Mutating a minibinder against a GrpB family protein

The target was a GrpB family protein from Planctomycetota.

Target sequence: MTDTVRLMHYDPRWRQEFEQTRSGILHSCLGWVIDVQHIGSTAIGGMIARPVLDVVAAVRDDDDSQQAIAESSDMIEGLNFRRVTTPMWAAEAIVFCKPRSGEETHRVYLTYLDSPFYRSSIAVRDALRSDRELSLRFEETKVTRWRQGAGEPQKYADDKSVFFAHLIEHHGG

Starting binder sequence: MSFIEYAYENGLFEGLTESEQKAFFIQFEDVFEDIEDSEDEEEKQEVLDLFKEVVKKVKEIRDKNQ

None of these binders was made or tested; all structures and binding effects are predictions.

Step 1. With Glu53Trp, the binder was predicted to hold the target less tightly. Glu53, in binder helix 3, had rested against the target's Leu134 and formed a salt bridge with Arg137. Tryptophan kept Leu134, reached Glu133 and hydrogen-bonded to Asp131, but the salt bridge went, and binder Lys57 lost touch with Leu134. A bulky ring probably suited this charged patch poorly. The starting design remained the template, the best design so far and the base for the next mutation.

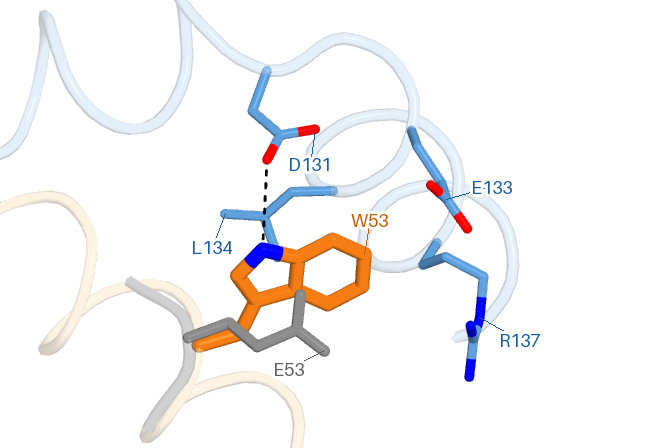
Glu53Trp, with the old side chain in gray, the new one in orange, and target residues Asp131, Glu133, Leu134 and Arg137 in blue. Only one of the repeated predictions is pictured each time, with dashes for its possible hydrogen bonds; the text follows the consensus of the predictions, so the two can differ.

Step 2. For Leu50Ile, the computed verdict was a severely impaired binder. Leu50, in helix 3, had lain against the target's Arg137 and Phe138. Isoleucine kept both and added Leu134, so the contacts did not explain the drop. Branching next to the backbone may have fitted this helical site badly. Leucine stayed.

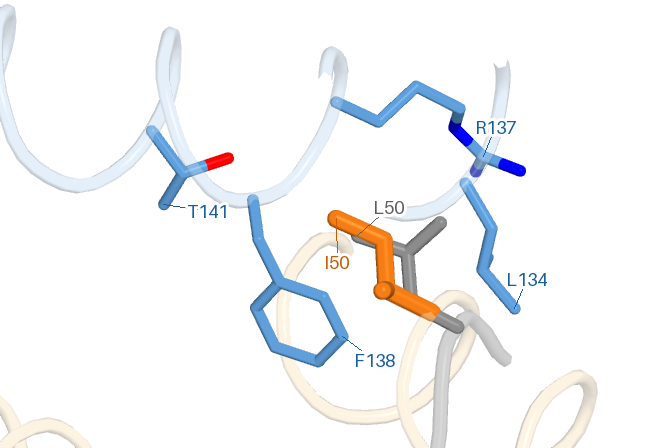
Leu50Ile beside target residues Leu134, Arg137 and Phe138.

Step 3. Bearing Leu50Tyr, the binder bound less strongly in the model. Tyrosine hydrogen-bonded to the backbone of target Leu134 and still met Phe138, but left Arg137, while binder Phe51 and Val54 both lost contact with Phe138. Together with the previous step, this suggested that the site needed leucine's particular shape, and the template was unchanged.

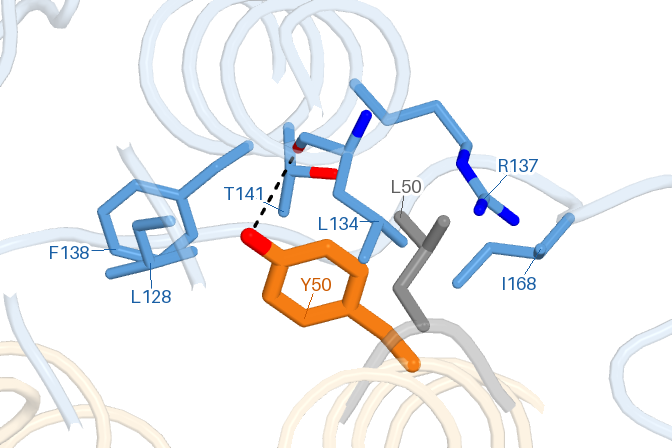
Leu50Tyr among target residues Leu128, Leu134, Arg137 and Phe138.

Step 4. The predicted effect of Gln27Asn was much weaker binding. Gln27, in helix 2, had touched the target's Gly40, Val124 and Leu128. Asparagine, one carbon shorter, kept Val124 and a backbone hydrogen bond to target Ser41, and bonded to the backbone of Gly40, but no longer reached Leu128. Filling this partly nonpolar site seemed to matter more than a polar bond. The mutation was dropped.

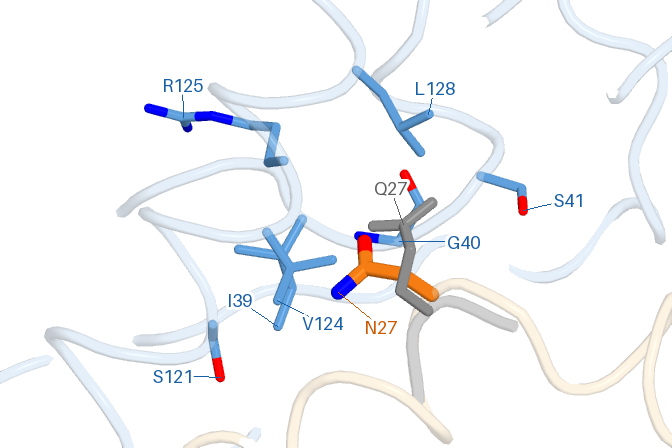
Gln27Asn with target residues Gly40, Ser41, Val124 and Leu128.

Step 5. The Phe24Val variant was predicted to keep roughly the template's affinity. Both side chains, on helix 2, only grazed the target's Val124, so the large ring apparently had little to offer the interface. Binder Glu20 lost a backbone hydrogen bond to target Ser120 at no evident cost. The template kept phenylalanine.

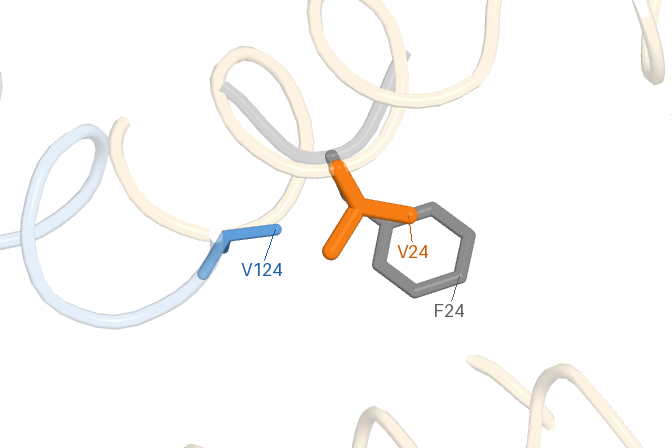
Phe24Val near target residue Val124.

Step 6. Next came Ile26Arg, which left modelled binding about where it was. Ile26, in helix 2, had nestled against the target's aromatic Trp89, Tyr109 and Phe117. Arginine preserved those contacts, presumably through its long hydrocarbon stem, and added hydrogen bonds to Ser121 and the Trp89 backbone. Those bonds may only have repaid the cost of partly burying a charge. Isoleucine stayed.

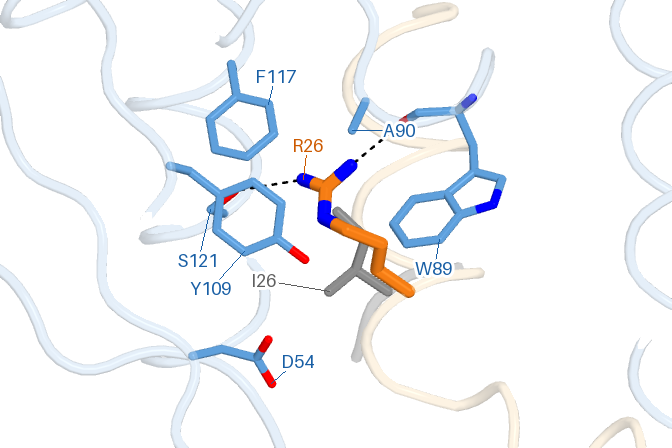
Ile26Arg among target residues Trp89, Tyr109, Phe117 and Ser121.

Step 7. With Glu18Lys, the binder was predicted to grip the target more tightly. Glu18, in helix 2, had only brushed the target's Met88 and Gly173, and lysine only brushed His171, so direct contacts gave no explanation. The charge reversal may have suited acidic target residues nearby, such as Glu169. This variant became the template.

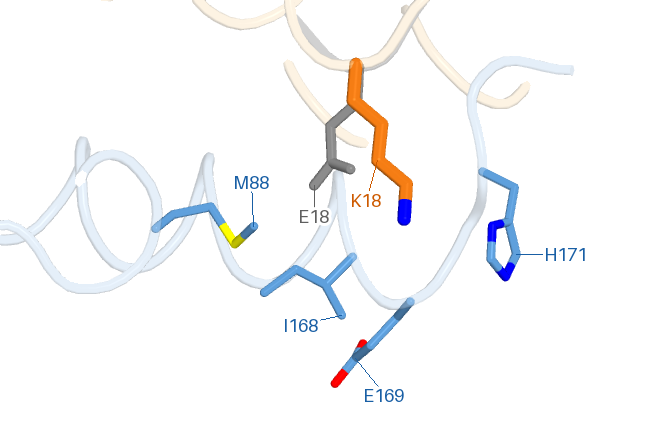
Glu18Lys near target residues Met88, Ile168, Glu169 and His171.

Step 8. For Gln27Met, the computed verdict was an improved binder. In the template, glutamine had touched the target's Gly40, Val124 and Leu128, with hydrogen bonds to Gly40 and Ser41. Methionine gave up those bonds but lay against all of these residues and extended to Ile44 and Arg125. As the asparagine result had hinted, the site seemed to reward reach and nonpolar surface. Met27 was carried forward alongside Lys18.

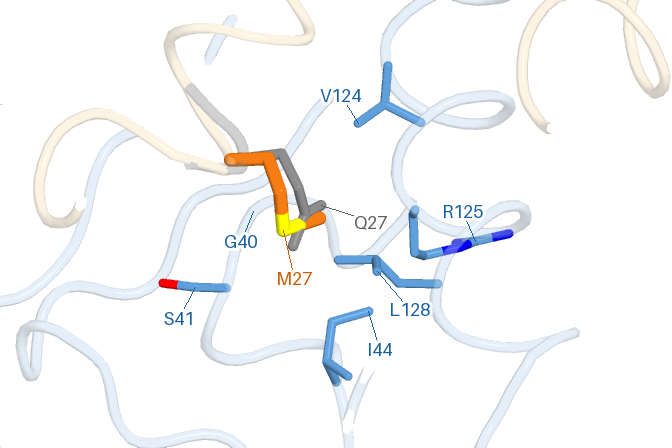
Gln27Met among target residues Gly40, Ser41, Ile44, Val124, Arg125 and Leu128.

Step 9. Bearing Ile4Leu, the binder showed essentially unchanged predicted strength. Ile4, in helix 1, had touched the target's Phe164, and leucine spread onto Phe163 and Leu167 as well, while binder Glu36 lost contact with target Tyr156. Either aliphatic side chain seemed adequate for this hydrophobic patch, and isoleucine stayed.

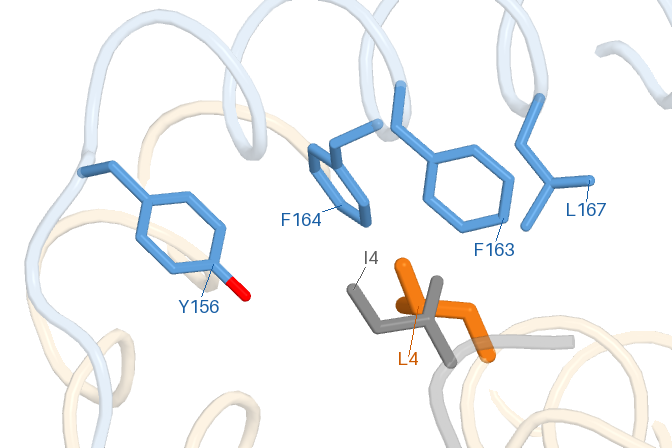
Ile4Leu beside target residues Phe163, Phe164 and Leu167.

Step 10. The expected effect of Phe51Leu was binding neither stronger nor weaker. Both side chains reached from helix 3 to the target's Phe138, which suggested that the contact needed hydrophobic bulk but not an aromatic ring. The template retained Phe51.

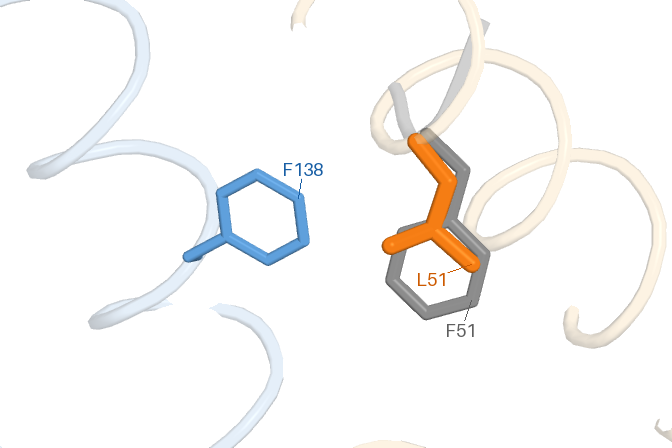
Phe51Leu next to target residue Phe138.

Step 11. The Ile61Met variant was predicted to lose affinity. Ile61, late in helix 3, had covered the target's Ala123, Asp126 and Ala127. Methionine slipped off Ala123, as did binder Val58, and a new salt bridge from binder Glu29 to target Arg107 did not make up the difference. Compact isoleucine probably sat better against the small alanines, and it was kept.

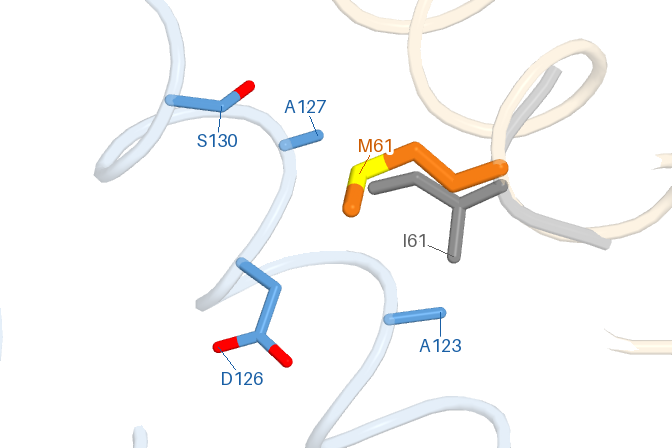
Ile61Met with target residues Ala123, Asp126 and Ala127.

Step 12. Next came Phe13Tyr, which made little difference to computed binding. This binder loop residue leaned on the target's Phe164 with or without the hydroxyl, which found no hydrogen-bond partner on the target. Binder Tyr8 lost touch with target Leu167. The mutation was not adopted.

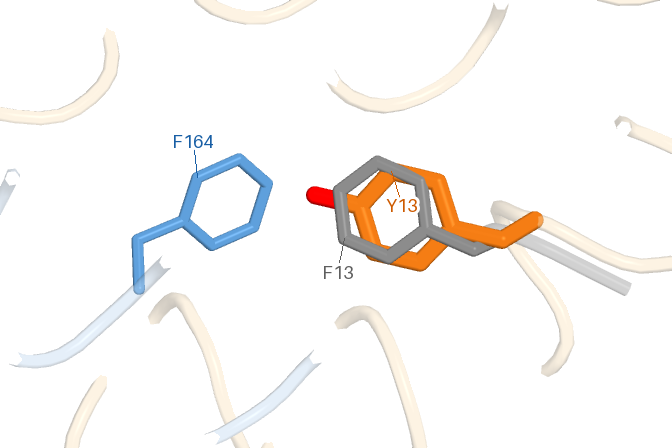
Phe13Tyr beside target residue Phe164.

Step 13. With Phe25Tyr, the binder was predicted to bind about as tightly as the template. Phe25, in helix 2, had met the target's Met88, Tyr156 and Phe164. Tyrosine held on to Met88 and Phe164, but both it and binder Glu36 lost Tyr156, so those contacts seemed dispensable here. Phenylalanine remained.

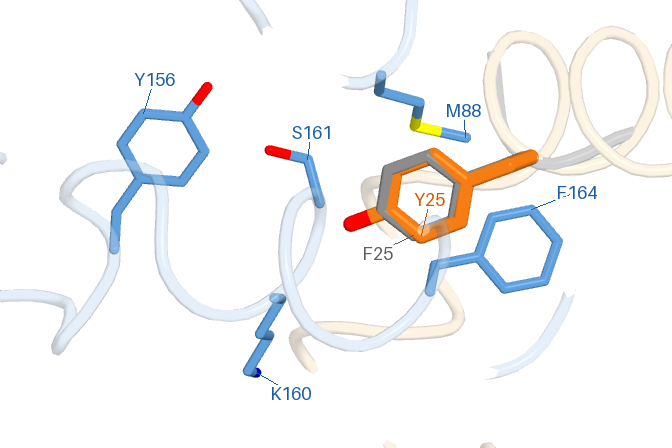
Phe25Tyr among target residues Met88, Tyr156 and Phe164.

Step 14. For Phe32Val, the modelled verdict was an impaired binder. Phe32, in helix 2, had rested on the target's Tyr156, whereas valine touched Phe164. Contacts shifted elsewhere too: binder Glu5 and Phe13 lost target Phe163 and Phe164 respectively, while binder Ile4 gained target Leu167. The large ring may have helped hold its neighbours in place, and the template kept it.

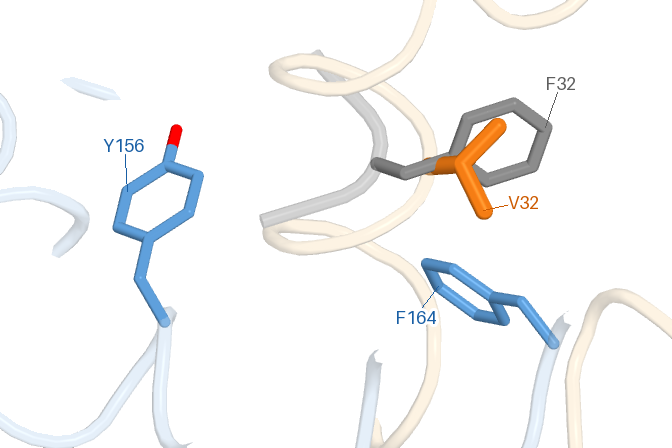
Phe32Val with target residues Tyr156 and Phe164.

Step 15. Bearing Ile26Met, the binder was predicted to bind far less strongly. Methionine kept the target's Trp89, Tyr109 and Phe117 but lost Asp54, which isoleucine touched in this template. Binder Lys22 also lost its hydrogen bond to the backbone of target Met88 and its packing against Met88 and Glu92. Since arginine had been tolerated in an earlier template, length and flexibility alone were unlikely causes; methionine may have lacked both isoleucine's fit and arginine's compensating hydrogen bonds. It was discarded.

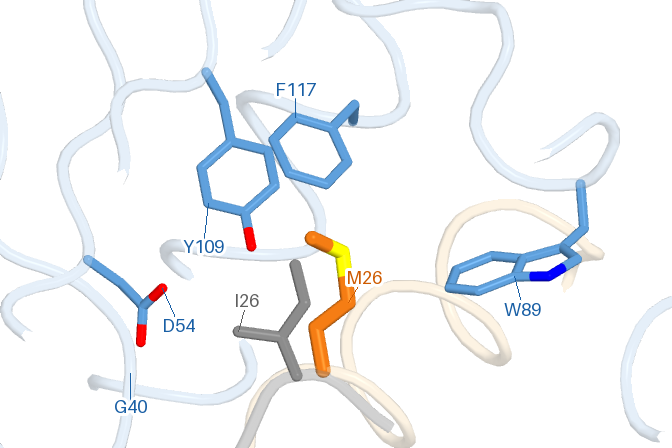
Ile26Met among target residues Asp54, Trp89, Tyr109 and Phe117.

Step 16. The computed effect of Asp34Leu was stronger binding. Asp34, in helix 2, had contacted only the target's Arg145. Leucine kept that contact, including its backbone hydrogen bond, and added Lys142, Trp146 and Ala150, probably covering nonpolar surface that aspartate could not use. Elsewhere, binder Asp37 gained a salt bridge with Arg145, while binder Glu53 lost its bridge to target Arg137. Leu34 joined the template.

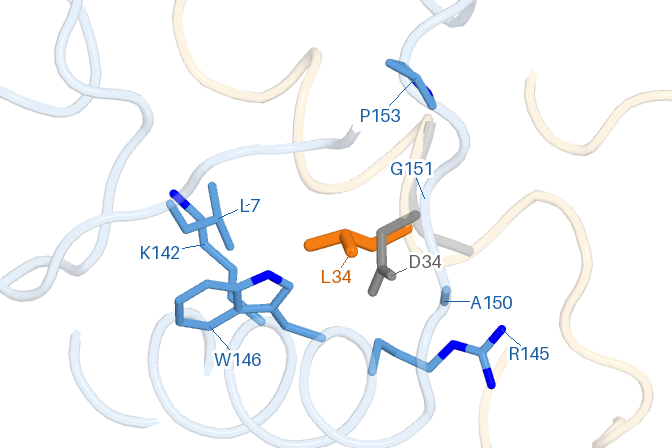
Asp34Leu beside target residues Lys142, Arg145, Trp146 and Ala150.

Step 17. The Glu43Leu variant was predicted to retain about the same affinity. Glu43, in helix 3, had formed a salt bridge with the target's Arg145, and leucine lay against that arginine instead. Trading charge pairing for packing apparently came out even, so glutamate stayed.

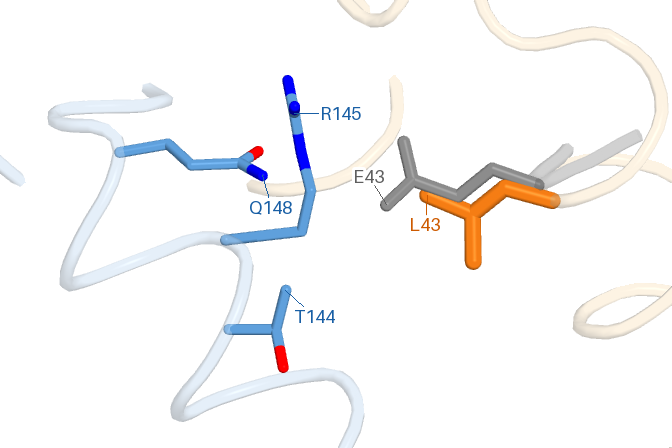
Glu43Leu near target residues Thr144, Arg145 and Gln148.

The best design was the template from step 16, carrying Glu18Lys, Gln27Met and Asp34Leu. It was predicted to bind far better than the starting design, with a confidently modelled interface. In this complex, binder Lys18 formed a salt bridge with target Glu169, which lent support to the charge explanation in step 7.

Final binder sequence: MSFIEYAYENGLFEGLTKSEQKAFFIMFEDVFELIEDSEDEEEKQEVLDLFKEVVKKVKEIRDKNQ

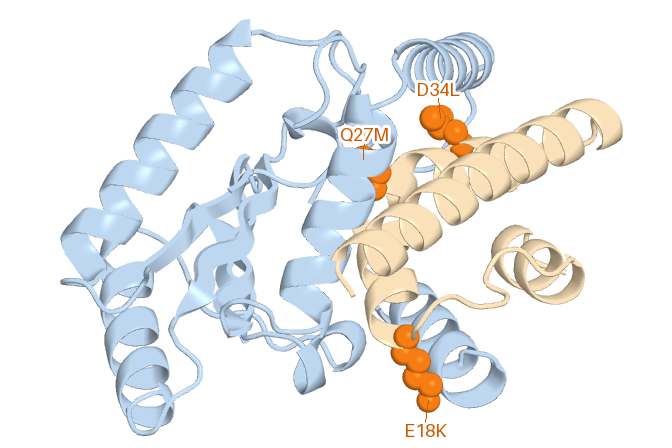
The whole final complex, with the target in pale blue, the binder in pale orange, and the side chains from Glu18Lys, Gln27Met and Asp34Leu as orange spheres.

The predictions favored an interface carried mainly by binder helices 2 and 3. On helix 2, they preferred a long nonpolar methionine at 27 for the target's Ile44, Val124 and Leu128, a leucine at 34 beside target Trp146, and a positive charge at 18 near target Glu169. Binder position 26 did well with isoleucine or arginine against the target's aromatic cluster, and 32 with a large ring. On helix 3, they favored leucine at 50 against target Phe138, glutamate over tryptophan at 53, and compact isoleucine at 61 over target Ala123 and Ala127. Binder positions 4, 13, 24, 25, 43 and 51 each tolerated the one alternative tried.

The predictions argued against shortening binder residues 27 or 32, placing bulky rings at 50 or 53, and treating hydrophobic side chains as interchangeable. Methionine at 61 lowered predicted binding, and the seemingly mild swaps to isoleucine at 50 and methionine at 26 lowered it sharply.